Target, the bacterial RNase VapC: MKVFFDASALVPLVYTRDQWHFTVRRHLALLGQGRPFTMVTSNWTLYEALTIVKRAGHHRVVELHRYAAKAMDIVAVNPAAESEALRRFVGWSDKTASVVDHANLLAALASGCDAILTFDADFLPIAQGTGIRVLGAR

Starting binder, a nanobody (VHH): QVQLVESGGGLVQAGGSLRLSCAASGSILSASITGWYRQAPGKQRELVAAIINEDIKLYADSVKGRFTLSRDNAKNTVYLQMNSLKPEDTAVYYCNVEDGEEYWGQGTQVTVSS

Structure prediction before any mutation:
Amino acid sequence: MKVFFDASALVPLVYTRDQWHFTVRRHLALLGQGRPFTMVTSNWTLYEALTIVKRAGHHRVVELHRYAAKAMDIVAVNPAAESEALRRFVGWSDKTASVVDHANLLAALASGCDAILTFDADFLPIAQGTGIRVLGAR
Amino acid sequence: QVQLVESGGGLVQAGGSLRLSCAASGSILSASITGWYRQAPGKQRELVAAIINEDIKLYADSVKGRFTLSRDNAKNTVYLQMNSLKPEDTAVYYCNVEDGEEYWGQGTQVTVSS
Repeated sequence: MKVFFDASALVPLVYTRDQWHFTVRRHLALLGQGRPFTMVTSNWTLYEALTIVKRAGHHRVVELHRYAAKAMDIVAVNPAAESEALRRFVGWSDKTASVVDHANLLAALASGCDAILTFDADFLPIAQGTGIRVLGAR
Repeated sequence: QVQLVESGGGLVQAGGSLRLSCAASGSILSASITGWYRQAPGKQRELVAAIINEDIKLYADSVKGRFTLSRDNAKNTVYLQMNSLKPEDTAVYYCNVEDGEEYWGQGTQVTVSS
């Protein structure tokens, strides 16, 4: 099973004061039980998450960077996904998802991810109808 | 606040069946994780079965094919059907819900005699 992690799921991996720190660890523990799974993220998401955790201390940047390099497949947001994410972000006035959320959905679909782990409920409306599972947010 | 009450435990002979129930006082529809853990004497609490966002059902290898996790949203209740019970299934079984905060029931004893 391939699971895509957005920034809301990456940041709490190294930031113990994040409200989702224990929650994301419980999701990892369950996803690792009795079946292999692959952790996936995008380059855009990693850059966003690294920037966020720097506000909590530079050592968090080093920890997250090392974690991603060891434990995750990092996929590039390709030019087609970038163009489509921008088109959706600009054109879909009734959605609150960020441009990175759109790019993450497209990258997750293109890389064959079965699910997205996110604690950002804004992701739910853009994932509807795509067939990808959304874990975490409800 | 969510309160969880387990029921359906008891004494059963090996090869028998039990159905555990976990009644929630608040809505479990908002929970990102619902499931069952167990703890045998002198052992750490271990996962038995869990559902992530109603989409992914996970079972410990030791119970796959014998136990079935289900939920009834109208009754706000989670069930664990336990078939082909073995003495090593003897434990206190705990209901668990994750909804940004972690909630546990008090536990129900399951004892499987040989």

The site on VapC combined a helical face, carrying Thr23, Arg26, His27, Leu30 and Leu31, with the strand and loop running from Arg133 to Arg138. The nanobody reached it with all three CDR loops and part of its framework. Residues are numbered sequentially along each chain, not by an antibody scheme. Every structure and outcome here was computed, and none was measured in an assay.

## Positions 33 and 102

The first variant put valine in place of the binder's Ile33 and glutamine in place of Glu102. Ile33 had rested against the target's Arg26, His27 and Leu30, while Glu102 formed a salt bridge with Arg26. With both introduced, the predicted verdict for binding was impairment. No reliable complex emerged. A shorter hydrophobic side chain or the lost charge could have been responsible.

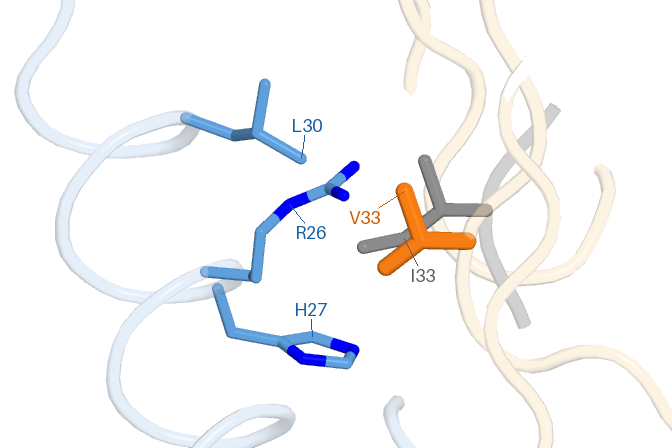
Valine in place of Ile33 near the target's Arg26, His27 and Leu30, with the old side chain gray, the new one orange and target residues blue. Throughout, dashed lines are the polar contacts of just the one model drawn; the text goes by what most predictions agree on, which may be fewer bonds.

## Position 53

Isoleucine went in place of the binder's Asn53, which hydrogen-bonded to the target's backbone at Val134, Gly136 and Ala137. This variant was predicted to lose affinity, and it could not be placed on the target with confidence. Isoleucine's side chain cannot form hydrogen bonds, so it probably left that backbone without a partner.

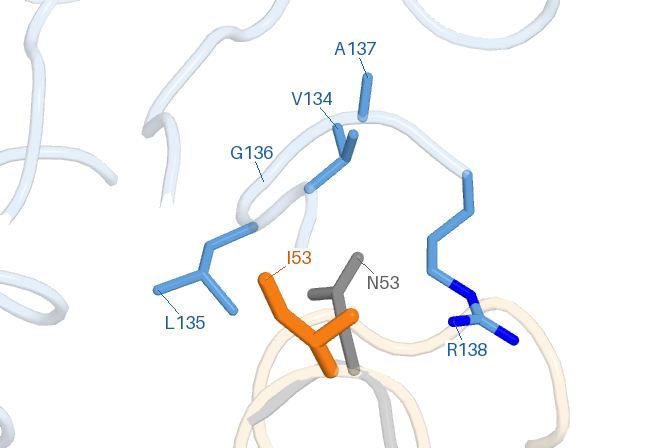
Isoleucine in place of Asn53, laid onto the earlier design's pose beside target residues Val134 to Arg138.

## Positions 29 and 52

The binder received alanine in place of Leu29, whose backbone hydrogen-bonded to the target's Arg138, and leucine in place of Ile52, which touched the target's Leu30, Leu31 and Leu135. Following these swaps, the target was predicted to be bound better than by the starting design, and both were kept. Ala29 made no lasting contact, and Leu52 met the same leucines as before. The contacts leave the gain unexplained, and neither swap can be credited alone.

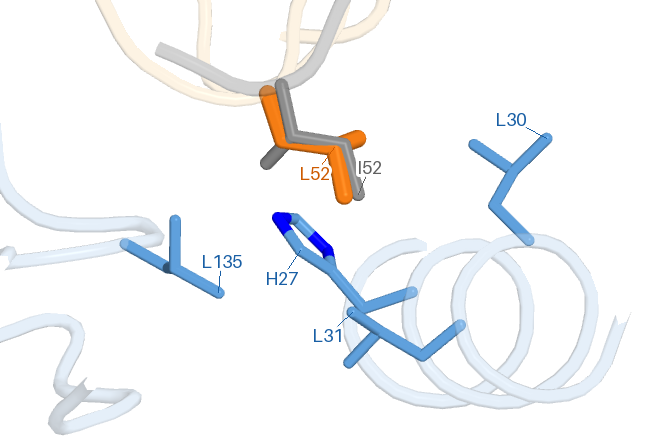
Leucine in place of Ile52 among the target's His27, Leu30, Leu31 and Leu135.

## Positions 53 and 55

Next came valine in place of the binder's Asn53 and alanine in place of Asp55. Asn53 was hydrogen-bonded to the target's Val134 backbone, and Asp55 lay against its Arg133. The computed verdict was severe impairment relative to the best design so far. The binding arrangement became uncertain. Losing the asparagine's amide was again a likely cause, though removing an acid beside an arginine may have contributed.

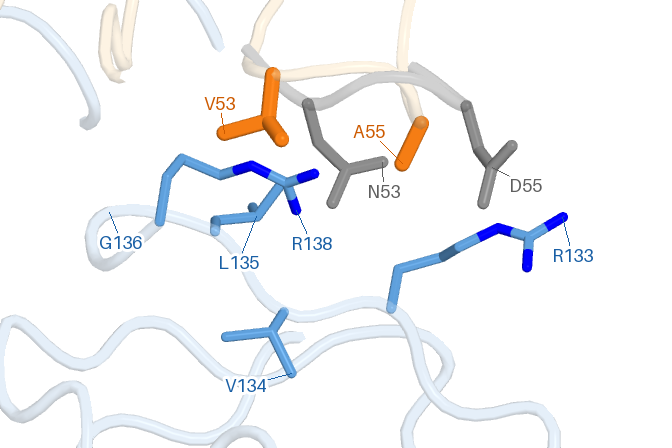
Valine in place of Asn53 and alanine in place of Asp55, near the target's Arg133, Val134 and Leu135.

## Position 32

This variant had histidine in place of the binder's Ser32, a small CDR1 residue touching the target's Gly136. It lost predicted affinity. Yet His32 reached the target's Trp20 and Thr23 and hydrogen-bonded to the Gly136 backbone. The added contacts do not explain the loss, although the ring may have been too bulky to sit comfortably.

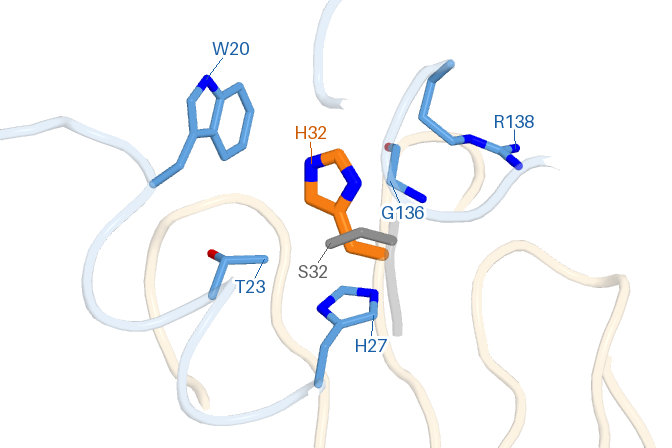
Histidine in place of Ser32, with the target's Trp20, Thr23 and Gly136.

## Positions 32 and 52

Isoleucine went in place of both the binder's Ser32, beside the target's Gly136, and Leu52, among the target's leucines. Following this pair, VapC was expected to be bound worse than by the best design so far. Ile32 added contact with the target's Trp20 and Thr23, Ile52 added His27, and the binder's Glu98 gained a hydrogen bond to the Thr23 backbone. Bulk at 32 or the return to isoleucine at 52 might have outweighed these additions.

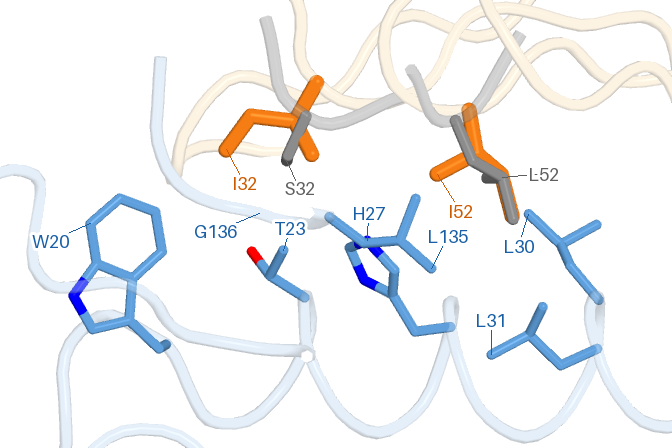
Isoleucine in place of Ser32 and Leu52, near the target's Trp20, Thr23, His27, Leu30, Leu31 and Leu135.

## Position 33

Threonine was tried in place of the binder's Ile33, which lay across the target's Arg26, His27 and Leu30. With it, the prediction was for heavily impaired binding, and no trustworthy complex was found. Threonine is shorter and more polar than isoleucine. Together with the earlier valine variant, this suggested that the helix needed isoleucine's full nonpolar surface.

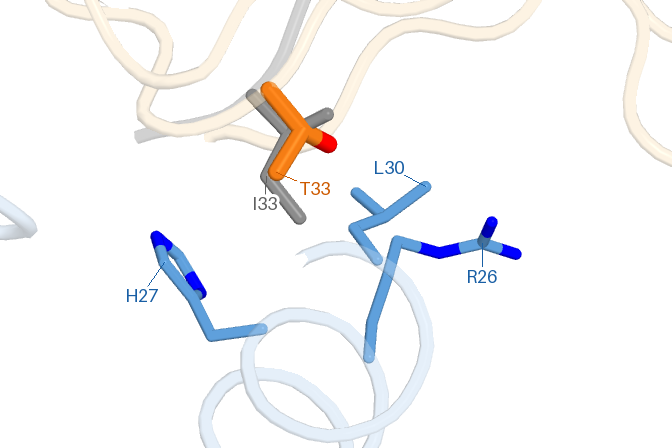
Threonine in place of Ile33, facing the target's Arg26, His27 and Leu30.

## Position 52

Tyrosine went in place of the binder's Leu52, which nestled against the target's Leu30, Leu31 and Leu135. The tyrosine variant lost modelled affinity and had no well-defined position on the target. A rigid ring tipped with a hydroxyl was probably a poor fit for this aliphatic patch.

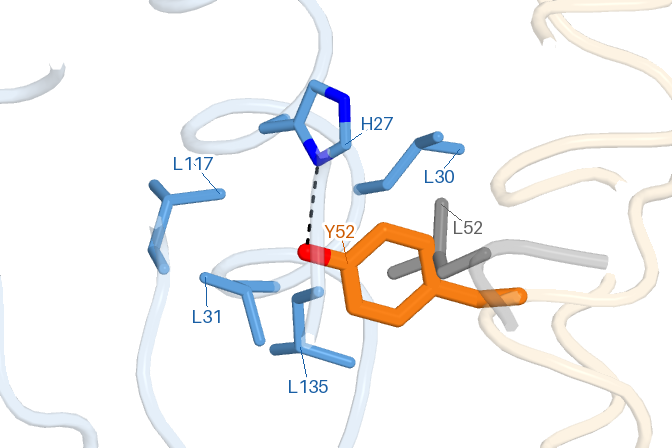
Tyrosine in place of Leu52, with the target's His27, Leu30, Leu31, Leu117 and Leu135.

## Positions 54 and 56

The binder took alanine in place of Glu54 and leucine in place of Ile56. Glu54 had by now lost its starting salt bridge to the target's Arg138 and had no stable partner, while Ile56 touched the target's Met1, Arg133 and Leu135. After these swaps, the target was predicted to be bound better than by the best design so far, so both were carried forward. Leu56 kept the same neighbours and Ala54 made no consistent contact. A subtler fit or the removal of an unpaired charge may have helped, but the contacts cannot say.

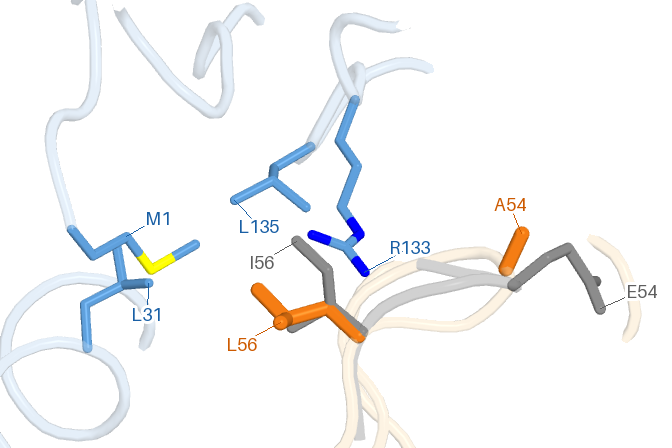
Leucine in place of Ile56 and alanine in place of Glu54, near the target's Met1, Arg133 and Leu135.

## Positions 32 and 58

Leucine in place of the binder's Ser32 came with tryptophan in place of Leu58. The old residues touched the target's Gly136 and Leu30, respectively. For this combination, the computed verdict was a large impairment, with no dependable placement of the nanobody. Both swaps added volume, and either could have crowded the interface.

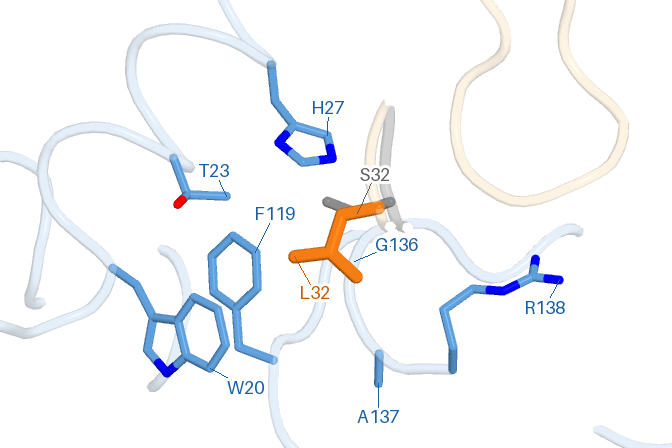
Leucine in place of Ser32, near the target's Trp20, Thr23 and Gly136.

## Positions 52 and 102

This variant carried methionine in place of the binder's Leu52, which in the current model touched the target's Leu31, and tryptophan in place of Glu102, a salt-bridge partner of the target's Arg26. Its predicted affinity fell. Met52 spread across the target's His27, Leu30, Leu31 and Leu135, and Trp102 still lay against Arg26. The lost charge pair was a plausible cause, though methionine's greater flexibility could also have carried a cost.

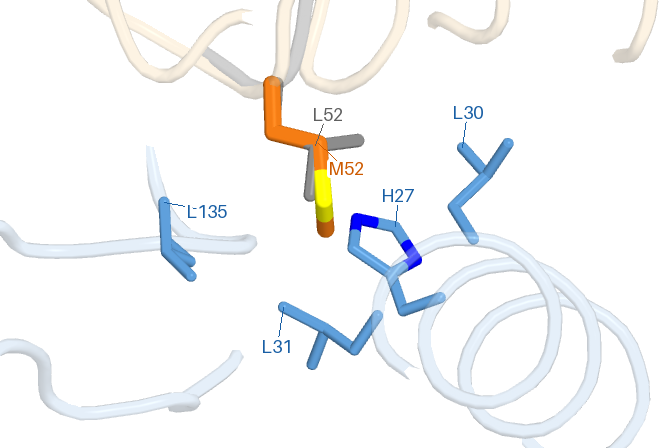
Methionine in place of Leu52 among the target's His27, Leu30, Leu31 and Leu135.

## Position 58

Valine went in place of the binder's Leu58, which leaned on the target's Leu30. Following this swap, the target was expected to be bound better than by the best design so far, and valine stayed. Val58 kept the Leu30 contact and added the target's Gln33. The shorter side chain may have let this edge of the nanobody settle more snugly against the helix.

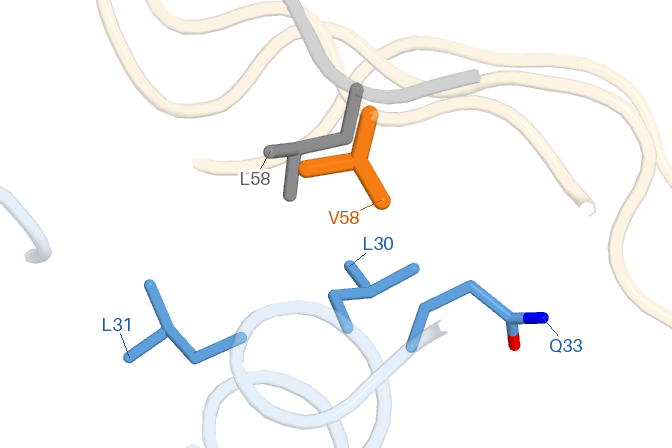
Valine in place of Leu58, beside the target's Leu30, Leu31 and Gln33.

## Position 32 again

Proline was introduced in place of the binder's Ser32, still in contact with the target's Gly136. The predicted verdict was improvement, and proline was kept. Pro32 touched the target's Thr23, Gly136 and Arg138.

The contacts of CDR3 shifted too. The binder's Glu98 and Gly100 gained hydrogen bonds to Thr23, and Asp99 formed a salt bridge with Arg138. In exchange, the binder's Asn53 lost its bond to the target's Ala137, and Asp55 and Glu98 lost salt bridges to Arg133 and Arg26, respectively. Proline's compact ring probably filled the space while stiffening CDR1, which the larger residues tried here could not do.

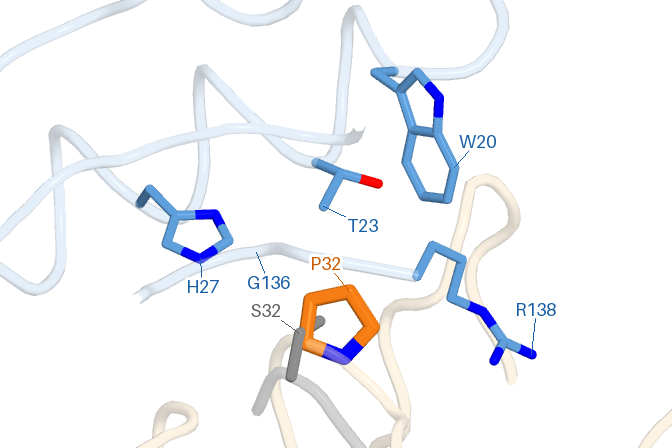
Proline in place of Ser32, with the target's Thr23, Gly136 and Arg138.

## Positions 53 and 99

The binder received leucine in place of Asn53, which hydrogen-bonded to the target's Gly136 backbone, and valine in place of Asp99, which paired with the target's Arg138. The variant suffered a large loss of predicted affinity, and its orientation on VapC was unresolved. Each swap removed a polar partner, so either could have mattered, though the result matched the other hydrophobic replacements of Asn53.

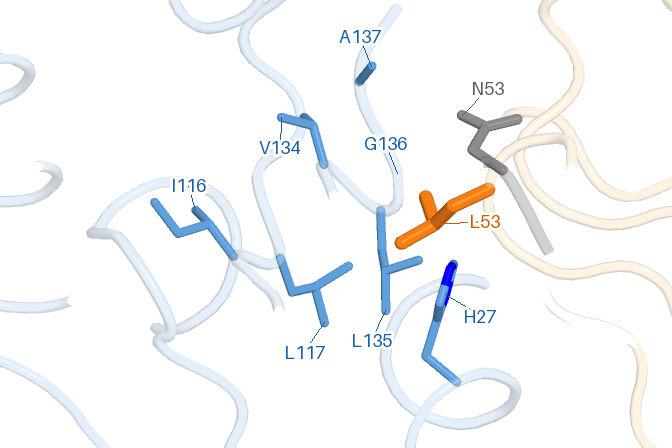
Leucine in place of Asn53, laid onto the earlier design's pose near the target's Val134, Leu135, Gly136 and Ala137.

## Positions 32 and 100

Alanine went in place of the binder's Pro32, and aspartate in place of Gly100. Pro32 had touched the target's Thr23, Gly136 and Arg138, and the Gly100 backbone had hydrogen-bonded to Thr23. Following these swaps, the target was predicted to be bound far worse than by the best design so far.

Ala32 only grazed the target's His27, Gly136 and Arg138. Asp100 formed a salt bridge with Arg138, and the binder's Asn53 and Glu98 regained their links to Ala137 and Arg26. However, the Gly100 bond to Thr23 and the Glu98 bond to its backbone disappeared. Looser packing at 32, a reshaped CDR3 or both probably outweighed the gains.

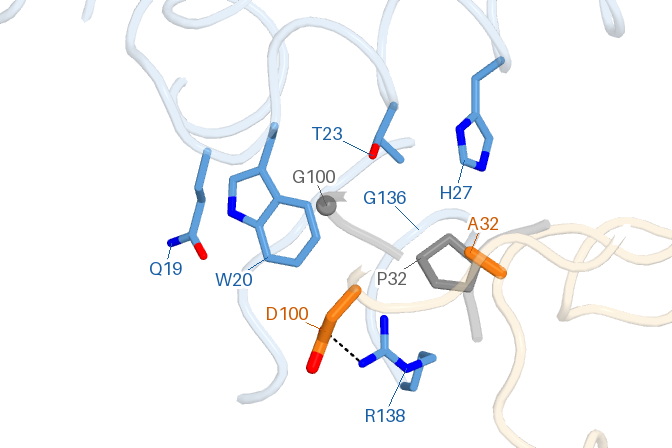
Alanine in place of Pro32 and aspartate in place of Gly100, near the target's Thr23, His27, Gly136 and Arg138.

## Position 98

Leucine was tried in place of the binder's Glu98, which hydrogen-bonded to both the side chain and backbone of the target's Thr23. With leucine there, the computed verdict was severe impairment, and no convincing complex formed. A hydrocarbon side chain cannot accept hydrogen bonds, so the swap likely removed an anchor for CDR3.

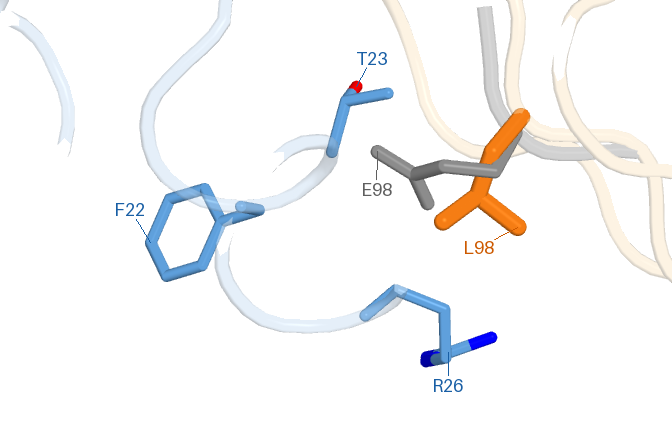
Leucine in place of Glu98, laid onto the earlier design's pose beside the target's Phe22, Thr23 and Arg26.

## What VapC wants from a binder

The best design overall was the variant that introduced Pro32, which also carried Ala29, Leu52, Ala54, Leu56 and Val58. Its interface was modelled with confidence, and its predicted binding was far better than that of the start.

Its sequence: QVQLVESGGGLVQAGGSLRLSCAASGSIASAPITGWYRQAPGKQRELVAAILNADLKVYADSVKGRFTLSRDNAKNTVYLQMNSLKPEDTAVYYCNVEDGEEYWGQGTQVTVSS

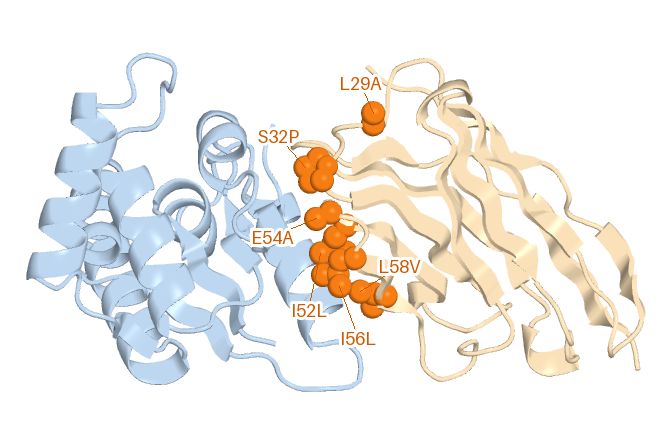
The whole final complex, with the target pale blue, the binder pale orange and side chains that differ from the start as orange spheres.

The predictions favored modestly sized aliphatic side chains over the target's Leu30, Leu31 and Leu135: isoleucine at binder position 33, leucine at 52 and 56, and valine at 58. The two leucines each arrived with another swap, so their individual contributions remained uncertain. At binder position 32, between the target's Thr23 and Gly136, proline was preferred.

Around that core, the predictions favored polar partners. The binder's Asn53 met the target's backbone at Gly136, and Glu98 and the Gly100 backbone held Thr23. Asp99 paired with the target's Arg138, while Asn96 and Glu102 engaged its Arg26. Among these, single swaps directly supported only Asn53 and Glu98.

The predictions argued against hydrophobic replacements at those two positions, a smaller polar residue at 33, and bulky side chains at 32, tyrosine at 52 or, less certainly, tryptophan at 58. Extra contacts alone were a poor guide: the predictions favored a close fit that preserved the hydrogen bonds to Thr23 and the Gly136 loop.